Our target is a protein from a protein–DNA complex, described as having a catalytic motif and a helix-turn-helix, and this sequence may be just one domain of it. The site spans helices, strands and loops, and we approach it with an 82-residue minibinder.

Target: MKKKKKKEPPLKTNKYRGEKWFPLLGHEKMYEISDYGRLKQIRTSSGQLIKIIQKGIKLKRNGRKELIVNVVSPKTGIANYVPLRFLMEMQFFDRQYVKPIDGDYTNLKLSNLVLVKIKKRTAIAKELL

Starting binder: DDEDDDDALFGGLPPPARRLLRRVARELGLPSGPLSARQAMRLAVRAVKAARREGVSVLQVLAFAENQGLNPWEVMEVAEAQ

Modelled complex:
Amino acid sequence: MKKKKKKEPPLKTNKYRGEKWFPLLGHEKMYEISDYGRLKQIRTSSGQLIKIIQKGIKLKRNGRKELIVNVVSPKTGIANYVPLRFLMEMQFFDRQYVKPIDGDYTNLKLSNLVLVKIKKRTAIAKELL
Amino acid sequence: DDEDDDDALFGGLPPPARRLLRRVARELGLPSGPLSARQAMRLAVRAVKAARREGVSVLQVLAFAENQGLNPWEVMEVAEAQ
Repeated sequence: MKKKKKKEPPLKTNKYRGEKWFPLLGHEKMYEISDYGRLKQIRTSSGQLIKIIQKGIKLKRNGRKELIVNVVSPKTGIANYVPLRFLMEMQFFDRQYVKPIDGDYTNLKLSNLVLVKIKKRTAIAKELL
Repeated sequence: DDEDDDDALFGGLPPPARRLLRRVARELGLPSGPLSARQAMRLAVRAVKAARREGVSVLQVLAFAENQGLNPWEVMEVAEAQ
């Protein structure tokens, strides 16, 4: 019986027009993150692209989809499965909470993210400080 | 032979973070069920500090905190100030 080869979809290009890449804070030797909300692994010695990190999807209880990525800590070797939004918040928003303009938490282009202004600390945070 | 409940609070976490969070929750005397915002904040802040000391992923603790309805960056601010 002859085995038919499955036709794979074409791979997406690795470039978006005008996309800028930045060393990922805290993981600068292993990863870069872009203003289009993409994450790539680089070779430490050369900065050469190894791969674009695949994004997992997590469905939250409220129906919100969130992108999850695996980032390996260079000091410990431990995998961190974190929202890609966290990395965008750390990298581009000085560790401040953001929300997507279009309401789609899988669209993490920098142009689609705005700060959620928390005008004052929660009462619980004030109490603990 | 210990408590083998897949803890609804911690069950989706990698084992090191799960063990740390369960330990800290027990130290704080927290219930095994849903946490109030105050309880969740106390747990998250203590757990971030413990994670930093013990080499457990702080990002995993922050993800847990957000799933509890907390602002993860407020948790970090409090933990760093203490």

Every structure and outcome here is a computational prediction, and none is a laboratory measurement.

## Mutant 1

Under A63→K + A81→V, predicted binding is severely impaired. Both alanines only graze the target, A63 at P83 and F86, and A81 at L129. The mutant has no reliable pose, so we cannot see what the larger side chains do.

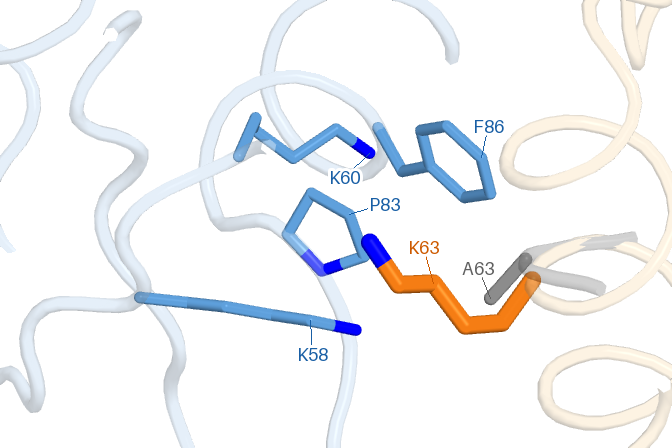
A63→K on the earlier pose, near target K58, K60, P83 and F86, with the old side chain gray, the new orange and target residues blue. Throughout, dashed lines are the polar contacts of just the one model drawn; a bond that most other predictions lack is treated as absent in the text.

## Mutant 2

What P14→F + S57→N does, basically, is boost predicted binding. The loop proline has no stable contact, whereas phenylalanine lies against target N80 and Y81. Binder position 57 trades its hydrogen bond to target N80 for packing. Extra buried surface may help, though we cannot separate the substitutions. This becomes our working design.

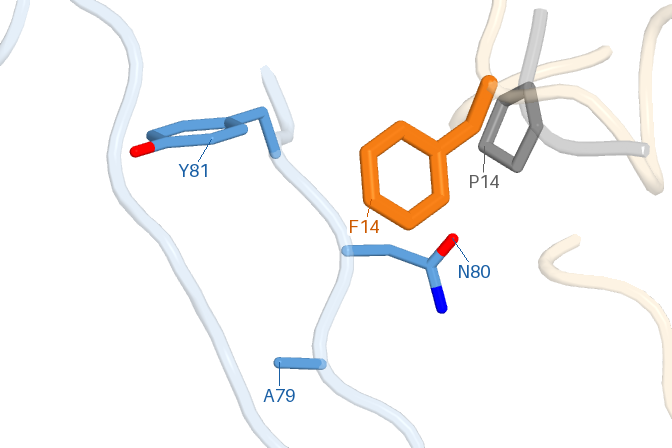
P14→F beside target A79, N80 and Y81.

## Mutant 3

Against the working design, R38→A + L62→Y + E74→G ranks far lower for predicted binding. Alanine drops a salt bridge to target E127, and glycine drops the contacts with target T122 and A125. Tyrosine still meets target F86, but the whole binder shifts, making blame hard to assign.

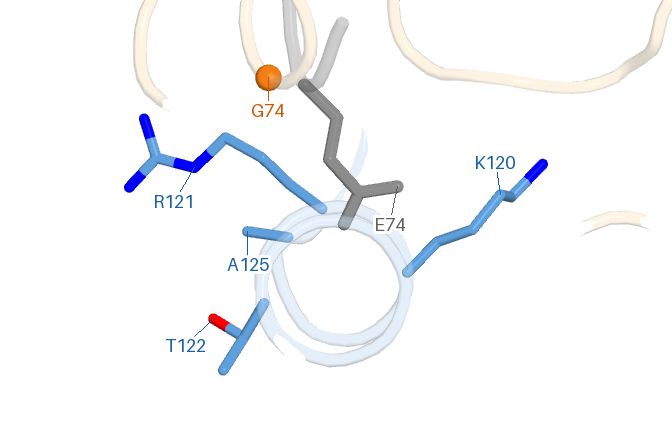
E74→G near target R121, T122 and A125.

## Mutant 4

Next is L59→F + W73→L + E74→Y, whose modelled binding is much weaker than the working design's. Beforehand, binder L59 touches target V82 and M90, W73 spreads from target F86 to Y97, and E74 hydrogen-bonds to target T122. Afterward, no convincing arrangement emerges. Losing tryptophan's broad ring is one plausible cause.

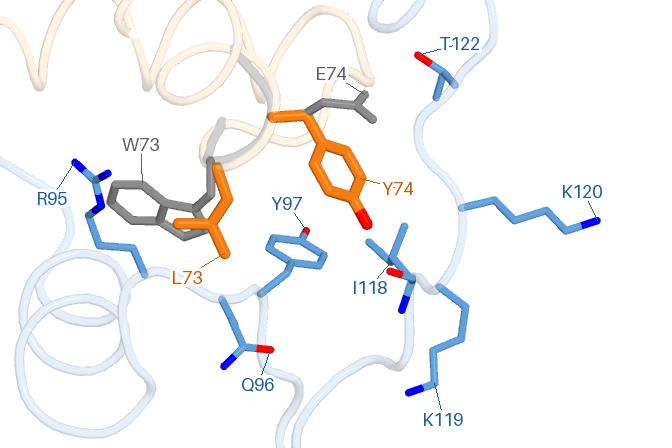
W73→L + E74→Y on the earlier pose, near target R95, Q96, Y97 and T122.

## Mutant 5

For M41→K + Q60→R, the computed call on binding is strongly unfavorable. Methionine rests on target I124, A125 and L128, while glutamine hydrogen-bonds to the backbone of target Y81. The mutant cannot be placed with confidence. Perhaps added positive charge suits this lysine-rich target poorly.

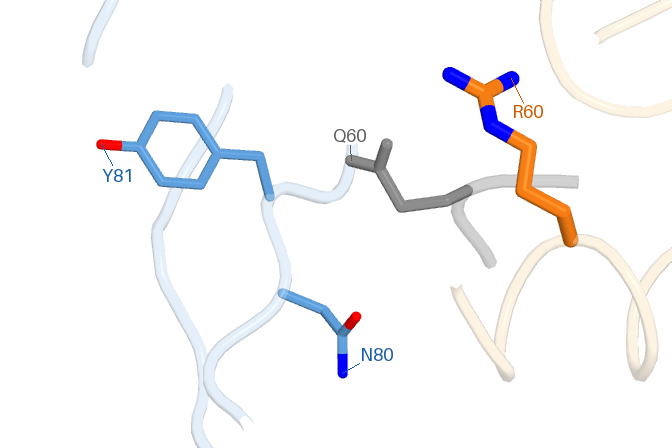
Q60→R beside target N80 and Y81.

## Mutant 6

Introducing A8→V + E66→L is expected to lower binding sharply. Binder A8 has no consistent partner, but binder E66 forms salt bridges with target K60 and R85 and a hydrogen bond with target Y97. Leucine can make none of these, which may explain why no dependable pose appears.

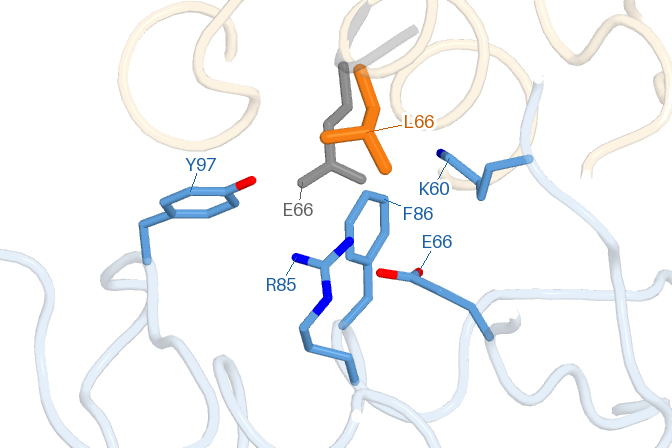
Binder E66→L on the earlier pose, among target K60, E66, R85, F86 and Y97.

## Mutant 7

Modelled binding under F14→W + L62→M is badly impaired. Phenylalanine covers target N80 and Y81, and leucine meets target F86. The replacements remain hydrophobic, so shape may be the trouble, but the mutant's placement is too uncertain to tell.

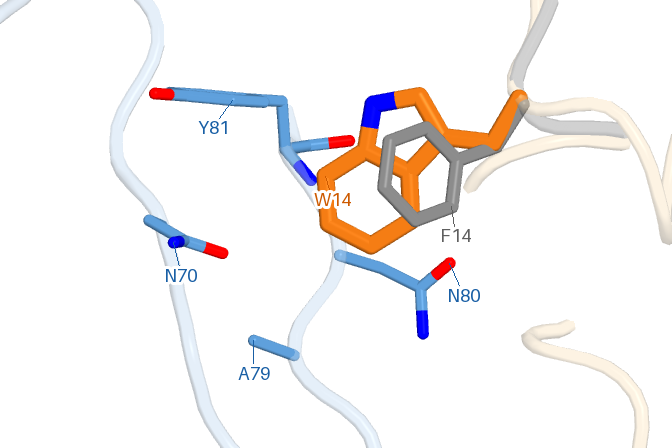
F14→W on the earlier pose, near target N70, N80 and Y81.

## Mutant 8

What V58→P + L59→Y + A63→Y does is greatly reduce predicted binding. Yet the tyrosines keep the old contacts, with Y59 adding target F86 and Y63 adding target R61. Binder position 58 has no lasting contact either way. The contacts don't explain the drop, though proline or the bulky rings might strain the fit.

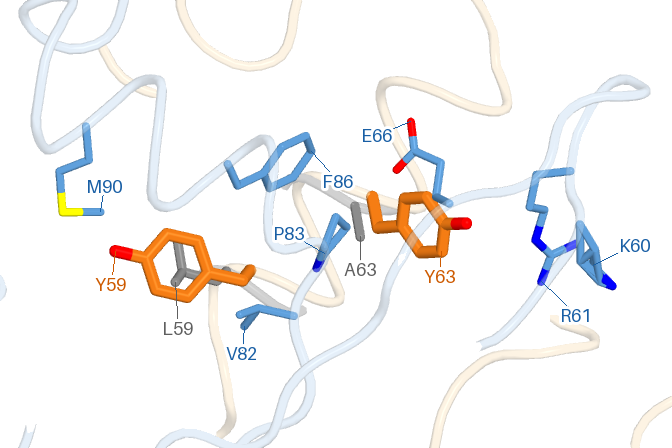
L59→Y + A63→Y near target R61, V82, P83, F86 and M90.

## Mutant 9

Compared with the working design, N57→W + L59→I + Q60→I ranks lower for computed binding. Position 57 leaves target N80 for H27, V71, L87 and M90, and position 59 exchanges target M90 for F86. I60 touches target N80, but its side chain cannot replace the hydrogen bond to target Y81. The binder shifts, suggesting that the new packing comes at the old fit's expense.

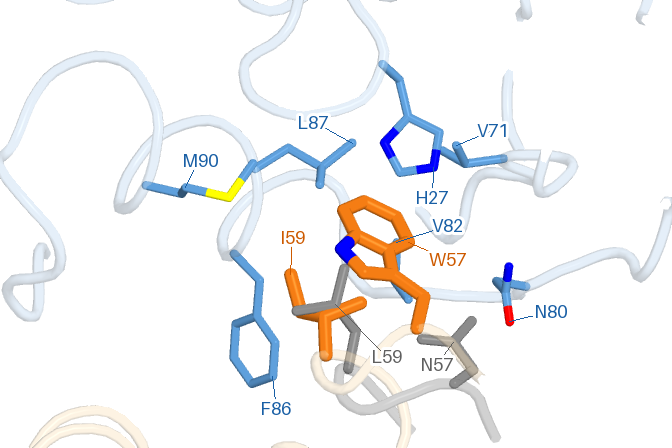
N57→W + L59→I near target H27, V71, V82, F86, L87 and M90.

## Mutant 10

Now take L59→V + E77→R, whose predicted binding is far weaker than the working design's. Valine shortens the side chain that reaches target V82 and M90, and arginine reverses the charge that pairs with target R121. Either could hurt, and we have no trustworthy pose to inspect.

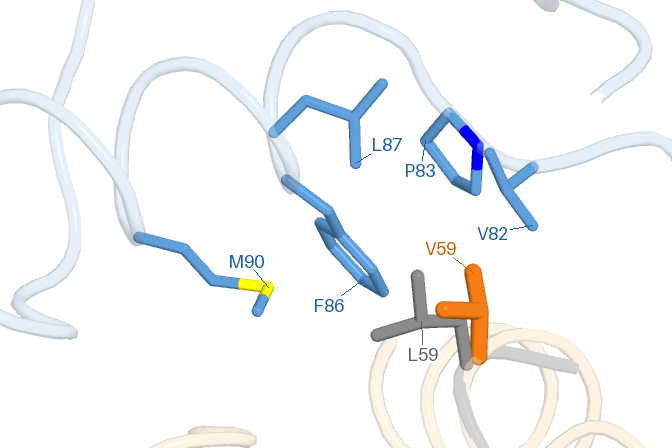
L59→V on the earlier pose, near target V82, F86 and M90.

## Mutant 11

On E66→Q + E74→Q, the binding prediction is very unfavorable. The first glutamate pairs with target K60 and R85, and the second hydrogen-bonds to target T122. The mutant finds no clear placement. Because glutamine keeps roughly the size and removes the charge, we can suspect that charge matters at one position at least.

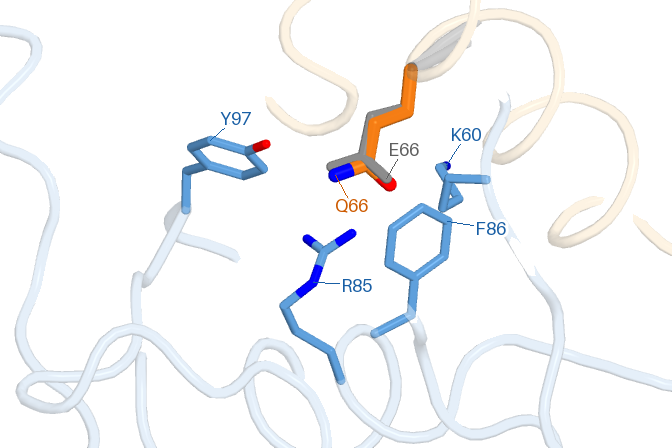
Binder E66→Q on the earlier pose, near target K60, R85, F86 and Y97.

## Mutant 12

Introducing F14→W + E80→Q is predicted to lower binding steeply. The original residues supply packing against target N80 and Y81 and a salt bridge to target R95, and the new contacts are unresolved. Both mutants carrying W14 fare badly, but neither isolates it.

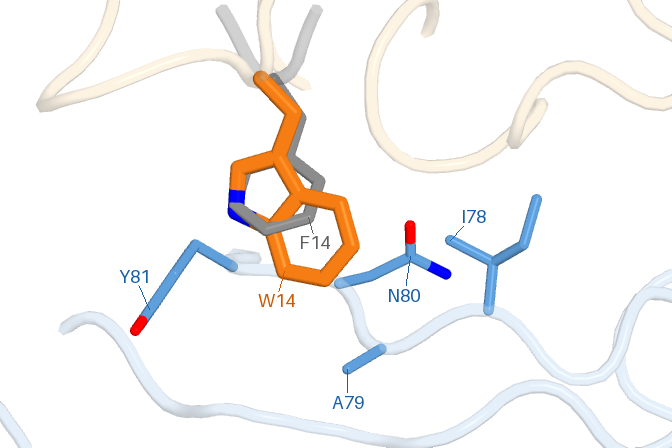
F14→W beside target I78, A79, N80 and Y81.

## Mutant 13

Under E74→S + E80→D, computed binding is heavily impaired. Both side chains get shorter, one facing target T122 and A125, the other target R95. Aspartate keeps the charge, so reach may matter, though without a credible pose that remains a guess.

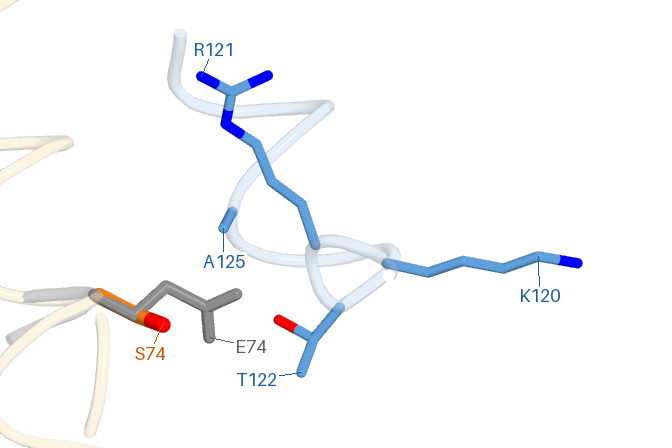
E74→S on the earlier pose, near target R121, T122 and A125.

## Mutant 14

What N67→D + E77→D does is strengthen modelled binding. At binder position 67, a hydrogen bond to target K60 becomes a salt bridge. D77 keeps the bridge to target R121 and adds one to R95. Closer charge matching is a reasonable reading, and we carry both substitutions forward.

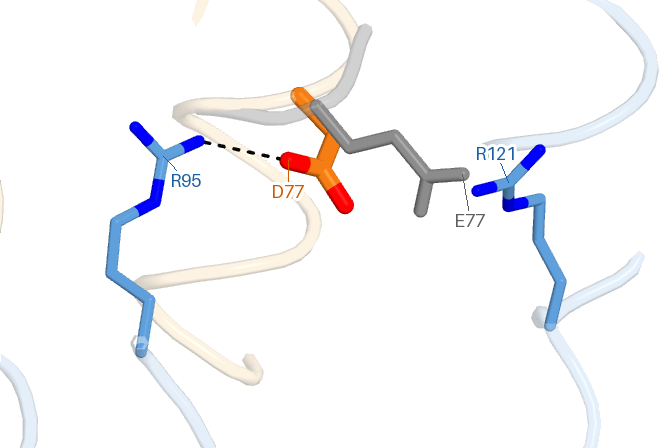
E77→D with target R95 and R121.

## Mutant 15

Against this updated working design, G55→P + D77→E ranks about equally for predicted binding. Proline settles against target T76, which glycine only brushes, while glutamate loses the bridge to target R95. Backbone hydrogen bonds come and go elsewhere, so gains and losses may cancel. We keep neither substitution.

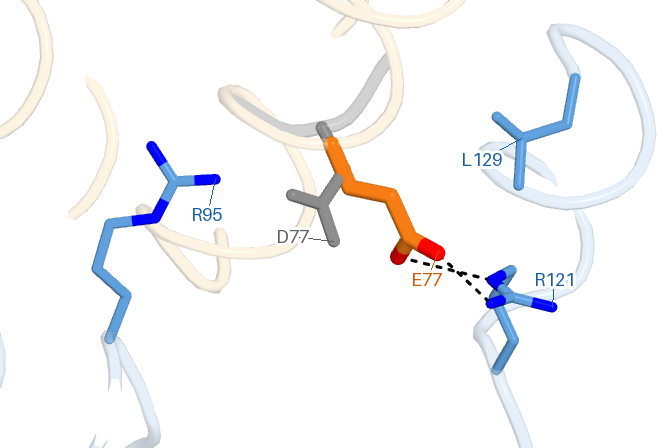
D77→E near target R95, R121 and L129.

## Mutant 16

Here is Q60→F + W73→L + E80→Y, with expected binding far weaker than the working design's. It removes the groups that hydrogen-bond to target Y81 and E89, along with tryptophan's wide packing surface and an acid paired with target R95. No secure pose results, and any of those losses could contribute.

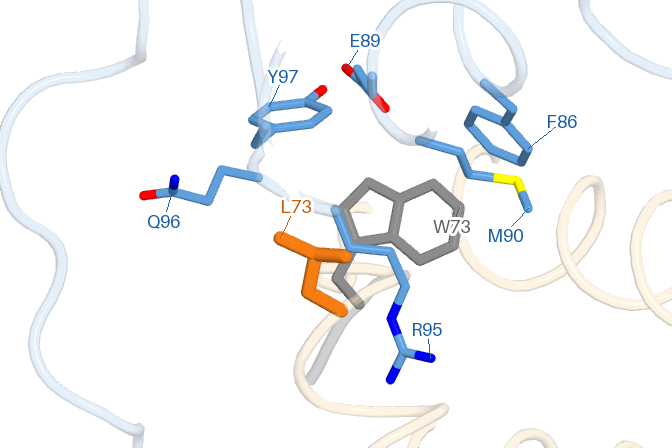
W73→L on the earlier pose, among target F86, E89, M90, R95, Q96 and Y97.

## Mutant 17

For F14→N + E66→D + E74→I, the computed call on binding is favorable. N14 hydrogen-bonds to target N80 in place of packing against Y81. D66 retains the bridges to target K60 and R85, and neighboring D67 gains one to target K58. I74 leans on target R121 and gives up the hydrogen bonds to T122, so those appear dispensable here. All three join the working design.

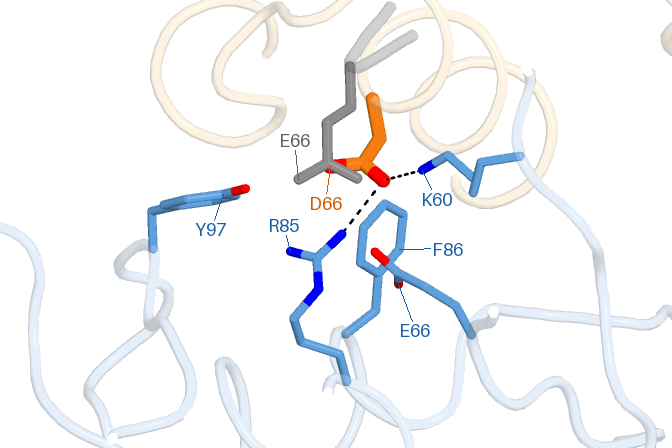
Binder E66→D among target K60, E66, R85, F86 and Y97.

## Mutant 18

Introducing N14→F + I74→E is expected to lower binding. Packing against target Y81 and hydrogen bonds to target T122 return, while the hydrogen bond to target N80 goes. Since binder D66 stays, we can infer that N14, I74 or both are useful, although the contacts don't make the reason clear.

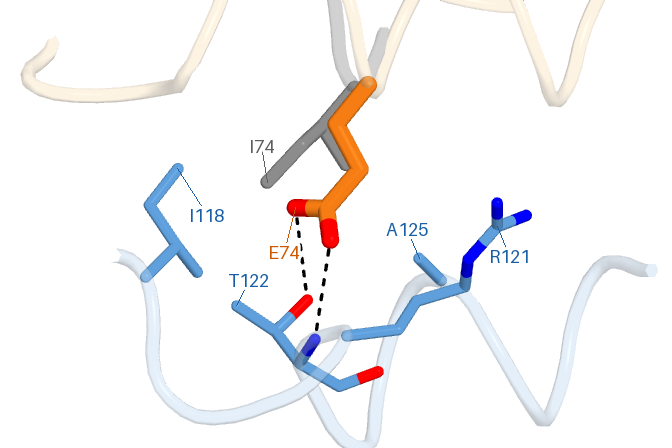
I74→E near target I118, R121, T122 and A125.

## The design and its site

Our best design is mutant 17, with predicted binding far better than the start's and a confidently modelled interface. It carries P14→N + S57→N + E66→D + N67→D + E74→I + E77→D.

Final binder: DDEDDDDALFGGLNPPARRLLRRVARELGLPSGPLSARQAMRLAVRAVKAARREGVNVLQVLAFADDQGLNPWIVMDVAEAQ

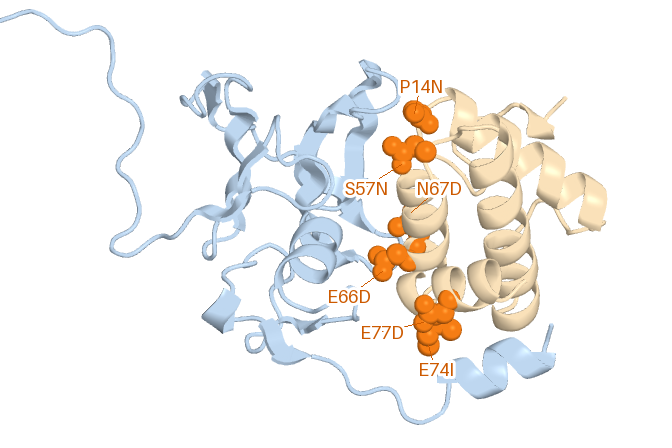
The final complex, with the target pale blue, the binder pale orange and side chains that differ from the start as orange spheres.

So what does this target want? The predictions favor hydrophobic packing flanked by acids, mostly on the binder's third and fourth helices. L62, P72 and W73 gather around target F86, L59 covers target V82 and M90, and small A63 sits against target P83. Aspartates at binder positions 66 and 67 meet target K58, K60 and R85, while binder D77 and E80 meet target R95.

They also favor keeping Q60 for the backbone of target Y81, and pairing a polar asparagine at binder position 14 with a hydrophobic isoleucine at 74. They disfavor mutants that add positive charge, neutralize position 66 or 80, shrink W73, or put aromatic rings at 59. Every mutant combines substitutions, so each of these preferences remains an inference.